Biochemist: A tyrosine on a strand of small ribosomal subunit protein uS9 meets both a strand and a helix of our 94-residue minibinder.

The target, uS9, is: MTAATKSQYFYSAGKRKTAIARVKLFDGGKGDVTINGLPIRDYFPTFVHTENALAPLRITDLAKKYNVEIQVKGGGKAAQSDAARHGISRCLLLVDPELRPTLKREGFLRRDARIKERKKPGLKGARRAPQFSKR

The starting binder is: GPDLTIYMIGDVDDAEELLRDALLEEPENVEIRLLFAPDEERRERRRERGERREEEEEEERREFERMKREAERLVERYSGGRPGLRLIVEEDDD

In silico complex, binder last:
């Protein structure tokens, strides 16, 4: 009988505008990070996007402890970088809930990192204000 | 036990997308542990307003129960070809 090694990973989806980042975080790694099959530094055209996506790992001093695989789609590279940051941050909450204050203070747990200038343009309450029909 | 355990945070839609990806890898036994995480911004606003904690906790419990039912229906939809598939909704203890 093959004693197949039990496999596991931590997962979350990060989101920014139309960009979605599906993040898999593996314990026991050495800091390899890939996006869509490419090293993150090869995927993003600028150092700024790479550093933005990796910020949660850097501020928690965990960059060399985990390997990260990310699949992104939608949006542009800047939005994808924000989505990856969001997804990595949520995975870190699964790994260690005590990281929450640090990640929250930097704003990495919010899907919309910008200040809300487009707070509600009246697009529709079709999303979330259905209570007006049931009082 | 399962061949693959995935610990995740998100909603049932996130879990469904993950299931589609995981099924492409063809593991026989996959267990997904989905952590229920209530909206922290709403929790903070409630604390700032001093609203009754008991009413908000009841709403969160109903939300958790709804997520469990959604997860059960999701597994039923996808388990026809994956008899070892499990999706377990867990509560955040803090």
């Amino acid at each position: 009988m093959t004693a197949a090694t039990k496999s596991q990973y931590f997962y979350s989806a990060g989101k920014r505008k139309t960009a979605i980042a599906r993040v898999k975080l593996f314990d026991g790694g050495k800091g390899d990070v890939t996006i869509n099959g490419l090293p993150i530094r090869d995927y993003f055209p600028t150092f700024v996007h790479t550093e933005n996506a990796l910020a949660p790992l850097r501020i928690t001093d965990l960059a060399k402890k985990y390997n990260v695989e990310i699949q992104v789609k939608g949006g542009g590279k800047a939005a994808q970088s924000d989505a990856a940051r969001h997804g990595i941050s949520r995975c870190l909450l699964l790994v260690d809930p005590e990281l929450r204050p640090t990640l929250k203070r930097e704003g990495f747990l919010r899907r919309d990192a910008r200040i809300k200038e487009r707070k509600k343009p009246g697009l529709k309450g079709a999303r979330r204000a259905p209570q007006f029909s049931k009082r | 036990g399962p061949d693959l355990t995935i610990y995740m945070i998100g909603d049932v839609d996130d879990a469904e997308e993950l299931l589609r990806d995981a099924l492409l890898e063809e593991p026989e036994n996959v267990e997904i542990r989905l952590l229920f995480a209530p909206d922290e911004e709403r929790r903070e606003r409630r604390r700032e307003r001093g609203e009754r904690r008991e009413e908000e906790e009841e709403e969160e419990r109903r939300e958790f129960e709804r997520m469990k039912r959604e997860a059960e229906r999701l597994v039923e939809r996808y388990s026809g070809g994956r008899p070892g598939l499990r999706l377990i909704v867990e509560e955040d203890d803090d």

How do they fit together?

Structural biologist: All the structures and outcomes here are computed, with no experimental check. That tyrosine is target Y11. The binder's first strand pairs with the target backbone from S7 to Y11, while its helices bring acidic side chains to target K15, R22, R100, K104 and R110.

Biochemist: Binder A37, in a loop, has no steady contact with the target. What does the swap A37M do?

Structural biologist: Predicted binding is stronger, and this variant becomes the parent on which swaps are built. The binder shifts, and its methionine rests against target L93, probably adding hydrophobic contact beyond alanine's reach.

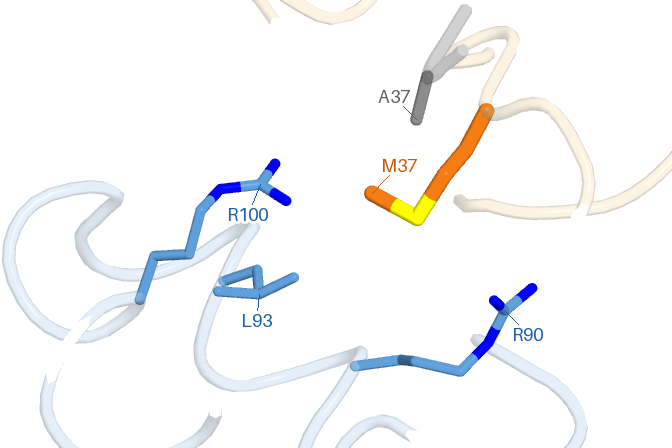
A37M near target R90, L93 and R100, with the old side chain gray, the new one orange and target residues blue. Here and below, any dashes link polar atoms that lie close in one sampled model; the text counts only contacts that most of the models share.

Biochemist: Binder D21, in the first helix, has no regular partner, while E40, in the second, pairs with target R100. What about D21N with E40W?

Structural biologist: Predicted binding is about the same, so the parent stays. The asparagine finds no lasting contact, and the tryptophan lies against target K104. That packing may offset the lost salt bridge.

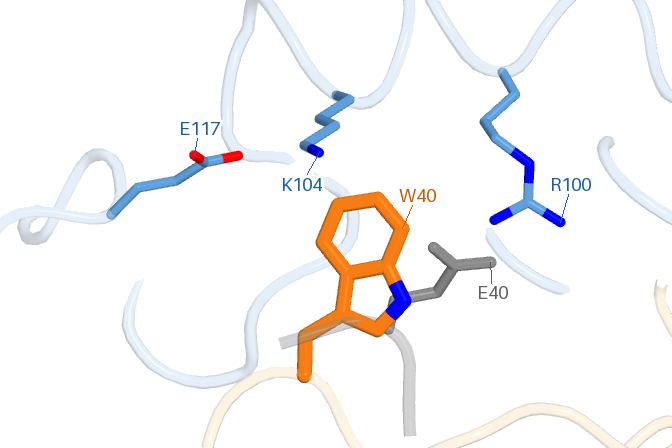
E40W near target R100, K104 and E117.

Biochemist: What if M37N replaces the methionine against target L93?

Structural biologist: Predicted binding weakens. Asparagine hydrogen-bonds to target R100 in a shifted pose, which apparently cannot make up for the nonpolar contact.

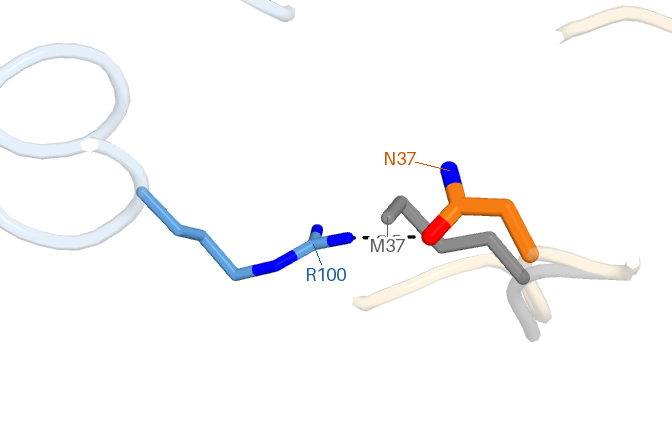
M37N near target R100, with the parent laid onto the new pose.

Biochemist: In the second helix, binder E41 hydrogen-bonds to the backbone of target D112, close to its negative charge, and binder E44 bridges target K104 and R110. How do E41W and E44W fare together?

Structural biologist: They leave predicted binding essentially unchanged, and neither is kept. Neither tryptophan settles on the target. Relief of charge repulsion might balance the missing salt bridges.

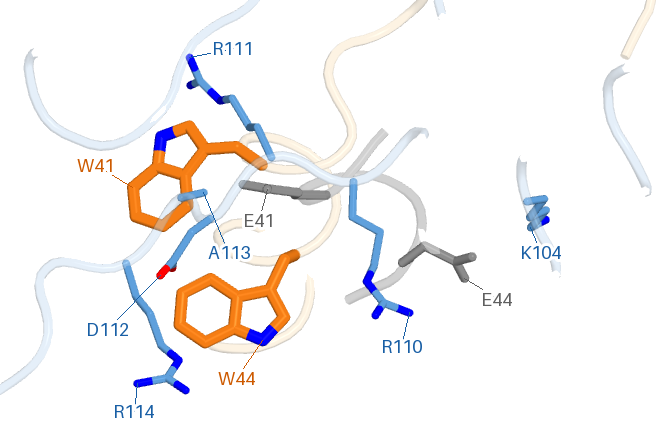
E41W and E44W near target K104, R110 and D112.

Biochemist: Binder D14, in the first helix, touches target Y11 and pairs with R22. What happens with D14Y?

Structural biologist: Predicted binding is far weaker. The binder cannot be placed reliably, so there are no new contacts to interpret. Lost charge or added bulk could be responsible.

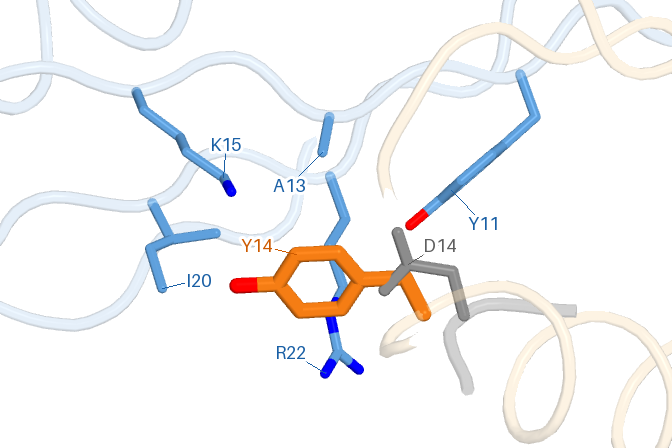
D14Y near target Y11, K15 and R22.

Biochemist: Binder I9, on the paired strand, sits against target R90 and L94, and binder L18, in the first helix, against target Y11. What of I9E with L18F?

Structural biologist: That gives much weaker predicted binding. The pose moves, the glutamate forms a salt bridge with target R90, and the phenylalanine still meets Y11. A charge beside target L94 may be costly, though the larger ring could also contribute.

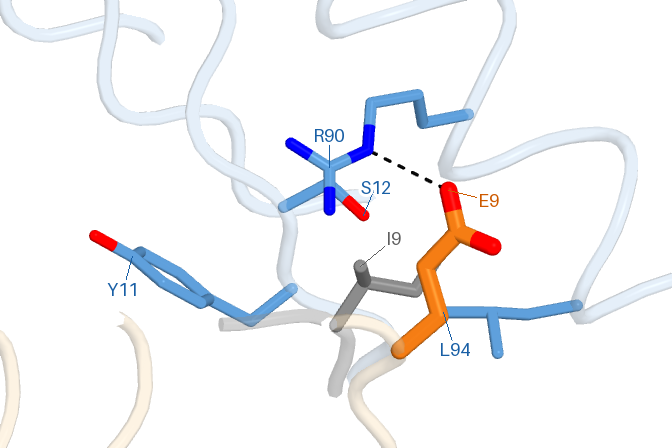
I9E near target Y11, S12, R90 and L94.

Biochemist: Binder E17 reaches from the first helix to form a salt bridge with target R22. Does E17D matter?

Structural biologist: Binding is predicted to be weaker. Aspartate only grazes target R22, which pairs with binder D21 as the pose shifts. The charge is the same, so reach seems to matter.

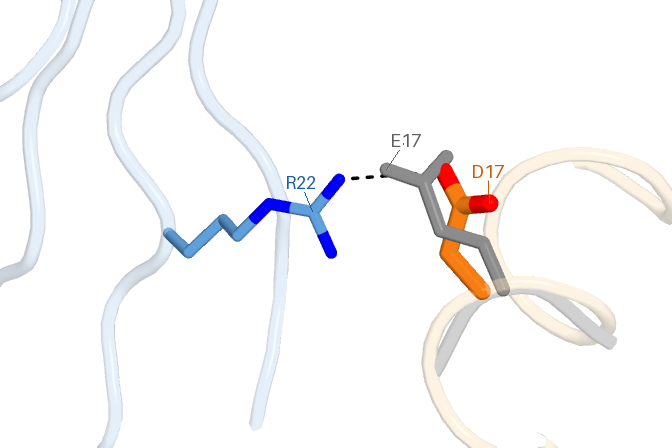
E17D near target R22, with the parent laid onto the new pose.

Biochemist: And E17Q, at that same salt bridge?

Structural biologist: Predicted binding is weaker here too. Glutamine has the length but holds no steady contact, suggesting that this position needs both reach and negative charge.

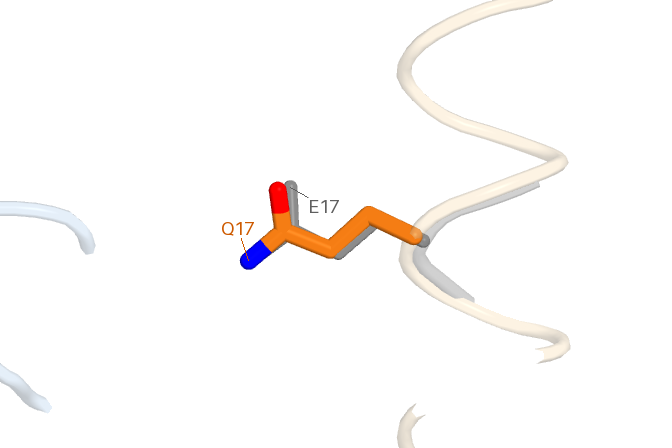
E17Q, with the parent laid onto the new pose and no target residue near enough to draw.

Biochemist: Binder L4, early in the first strand, lies against target S7 and Y9. What does L4Y do?

Structural biologist: It weakens predicted binding. Tyrosine meets target K6 and Q8 instead, and backbone hydrogen bonds to target S7 disappear. The ring probably disturbs this end of the strand pairing.

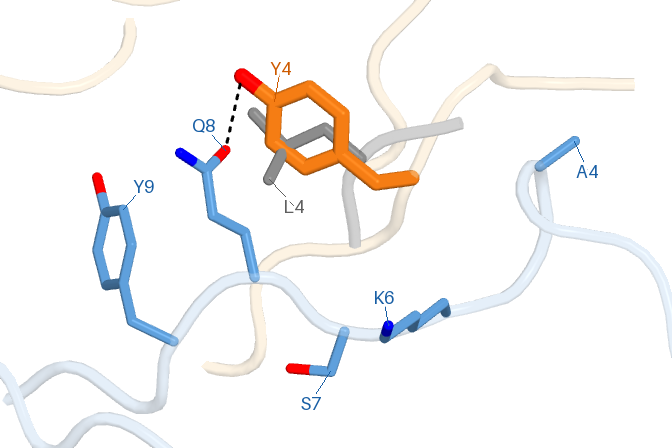
L4Y near target K6, S7, Q8 and Y9.

Biochemist: Binder L35, on the second strand, touches target L94. Suppose L35F comes with E44Y, at the glutamate bridging target K104 and R110?

Structural biologist: Weaker binding is predicted. Phenylalanine still touches target L94, but tyrosine has no stable partner. The tryptophan variant lost those bridges without a net penalty, so crowding at binder position 35 may contribute.

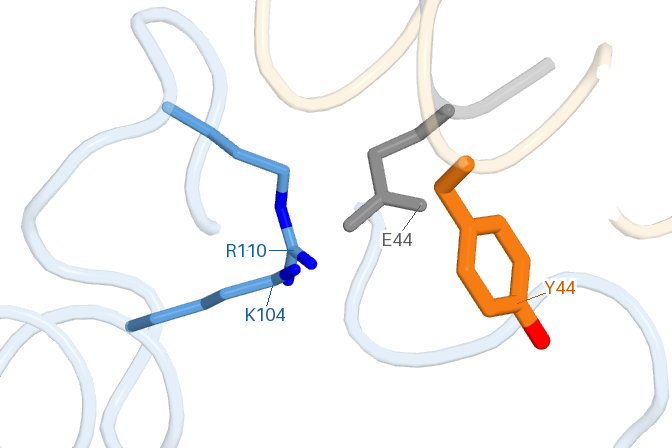
E44Y near target K104 and R110.

Biochemist: What about L18F with D21E, changing the leucine on target Y11 and the unpartnered aspartate?

Structural biologist: Predicted binding falls. The ring stays on target Y11 and the glutamate reaches target K73 in a shifted pose. Both variants containing L18F do worse, hinting that it is too bulky, but neither isolates it.

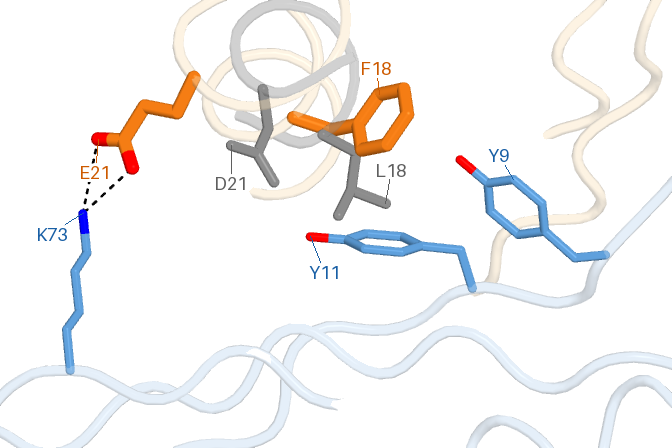
L18F and D21E near target Y9, Y11 and K73, with the parent laid onto the new pose.

Biochemist: Binder M8 also rests on target Y11, from the first strand. How does M8A fare?

Structural biologist: Its predicted binding is weaker. Alanine still touches the tyrosine as the binder moves, but presumably covers less of the ring.

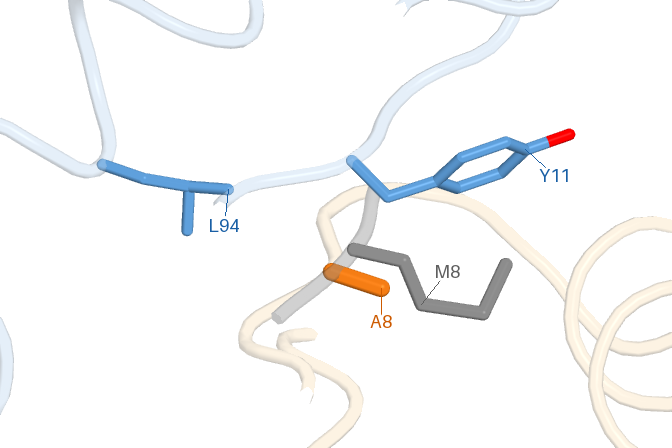
M8A near target Y11 and L94, with the parent laid onto the new pose.

Biochemist: And M8I at that contact, together with E76R, at a third-helix position with no steady target partner?

Structural biologist: Predicted binding weakens sharply. Isoleucine keeps contact with target Y11 in an altered pose, and arginine finds no partner. The contacts do not explain so large a drop, though branching near the backbone or extra positive charge against a basic target might.

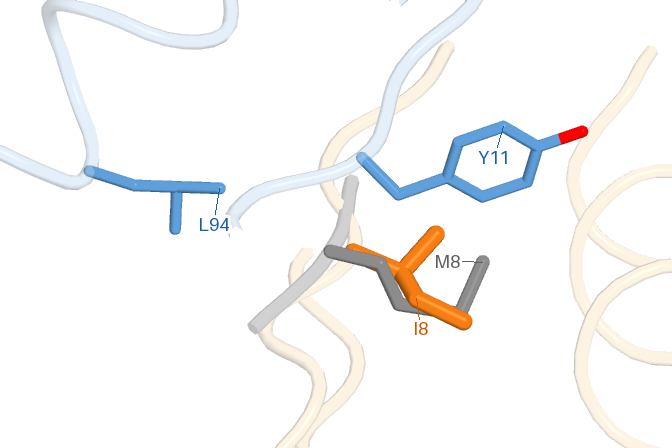
M8I near target Y11 and L94.

Biochemist: Binder E40 and D92, the latter in the terminal loop, both pair with target R100. What follows from E40G and D92F?

Structural biologist: The variant is predicted to bind more weakly. Glycine scarcely reaches target R100, and phenylalanine lies on target P97. Losing both salt bridges is a plausible cause, and glycine may also loosen the helix.

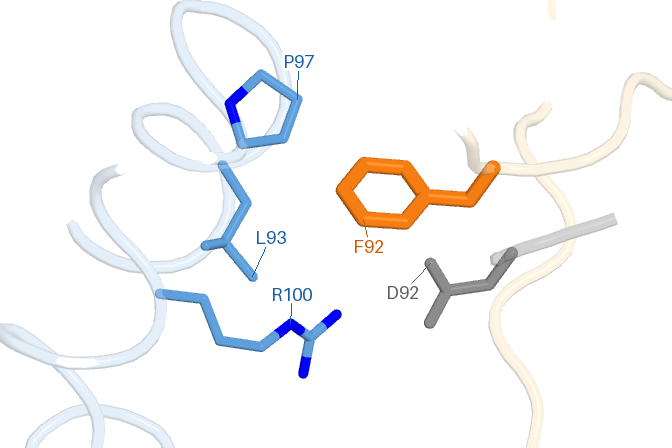
D92F near target L93, P97 and R100.

Biochemist: How about E44D, at the bridges to target K104 and R110, with D92A, at the one to R100?

Structural biologist: Predicted binding comes out weaker. The shorter acid keeps only target K104, and alanine makes no lasting contact. Either loss could matter, even though binder E41 picks up target R110.

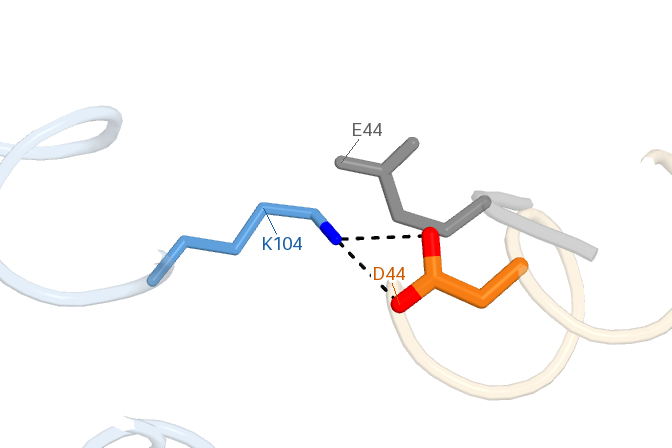
E44D near target K104, with the parent laid onto the new pose.

Biochemist: What do L35Q and E40A do to the contacts with target L94 and R100?

Structural biologist: Together they weaken predicted binding. Glutamine remains against target L94, while alanine only brushes R100. A polar amide probably suits that leucine poorly, but its effect cannot be separated from the lost salt bridge.

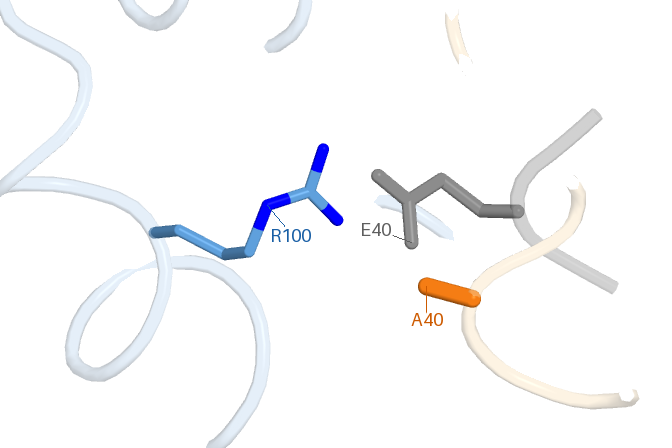
E40A near target R100.

Biochemist: Neither binder D21 nor the terminal D94 has a steady contact in the parent. What about D21E with D94N?

Structural biologist: Predicted binding strengthens, and this variant becomes the parent. The pose shifts and the glutamate bridges target R22 and K24, while binder D14 lets go of target Y11 and R22. The asparagine stays free. The longer acid's reach is a plausible reason, though neither swap appears alone.

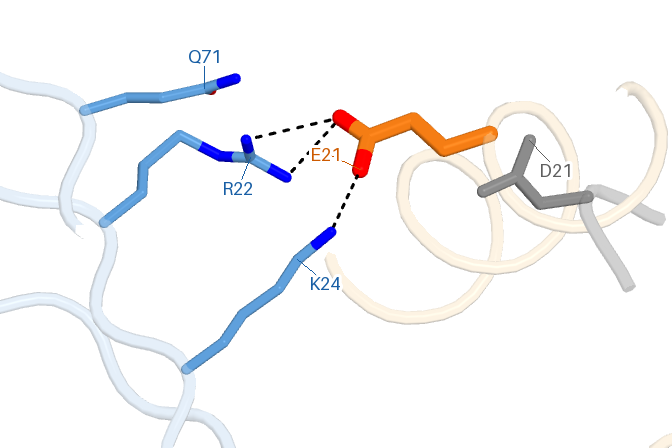
D21E near target R22, K24 and Q71.

Biochemist: Binder I6, on the first strand, touches target Y9, and binder E40 still pairs with target R100. What happens with I6V and E40D?

Structural biologist: Predicted binding is weaker than the new parent's. Both contacts survive, but the binder shifts. The shorter side chains may fit less snugly, though the contacts give no clear explanation.

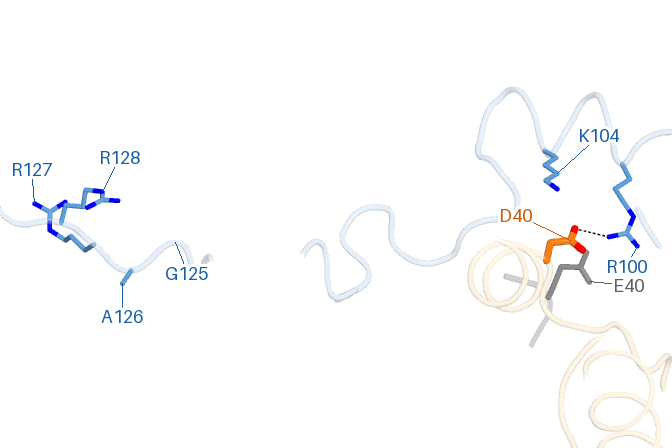
E40D near target R100 and K104.

Biochemist: Which design comes out best overall?

Structural biologist: The one carrying A37M, D21E and D94N, with far stronger predicted binding than the start and a confidently modelled interface.

Its sequence is: GPDLTIYMIGDVDDAEELLREALLEEPENVEIRLLFMPDEERRERRRERGERREEEEEEERREFERMKREAERLVERYSGGRPGLRLIVEEDDN

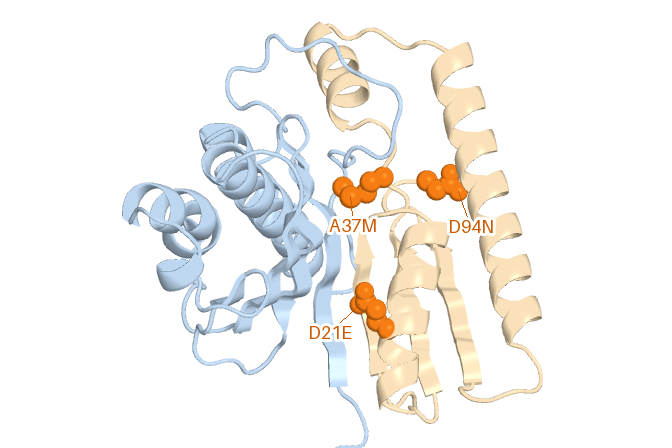
The final complex, with the target pale blue, the binder pale orange and the side chains from A37M, D21E and D94N as orange spheres.

Biochemist: So what does this target want from a binder?

Structural biologist: The predictions favor a strand paired with target S7 to Y11, surrounded by medium-sized hydrophobic side chains. Binder L4 and I6 cover target Y9, binder M8 and L18 cover target Y11, binder I9 and L35 meet target L94, and binder M37 reaches target L93.

Around that core, they favor long acidic side chains: binder E17 and E21 for target R22, with E21 also reaching target K24. Binder E40, E41 and E44 pair with target R100, R110 and K104, respectively, but seem more replaceable.

They disfavor aromatic rings at binder positions 4 and 14, alanine at 8, asparagine at 37, and shortening or neutralizing the acid at 17. Paired swaps suggest, less firmly, avoiding isoleucine at 8, charge at 9, and extra bulk at 18 or 35.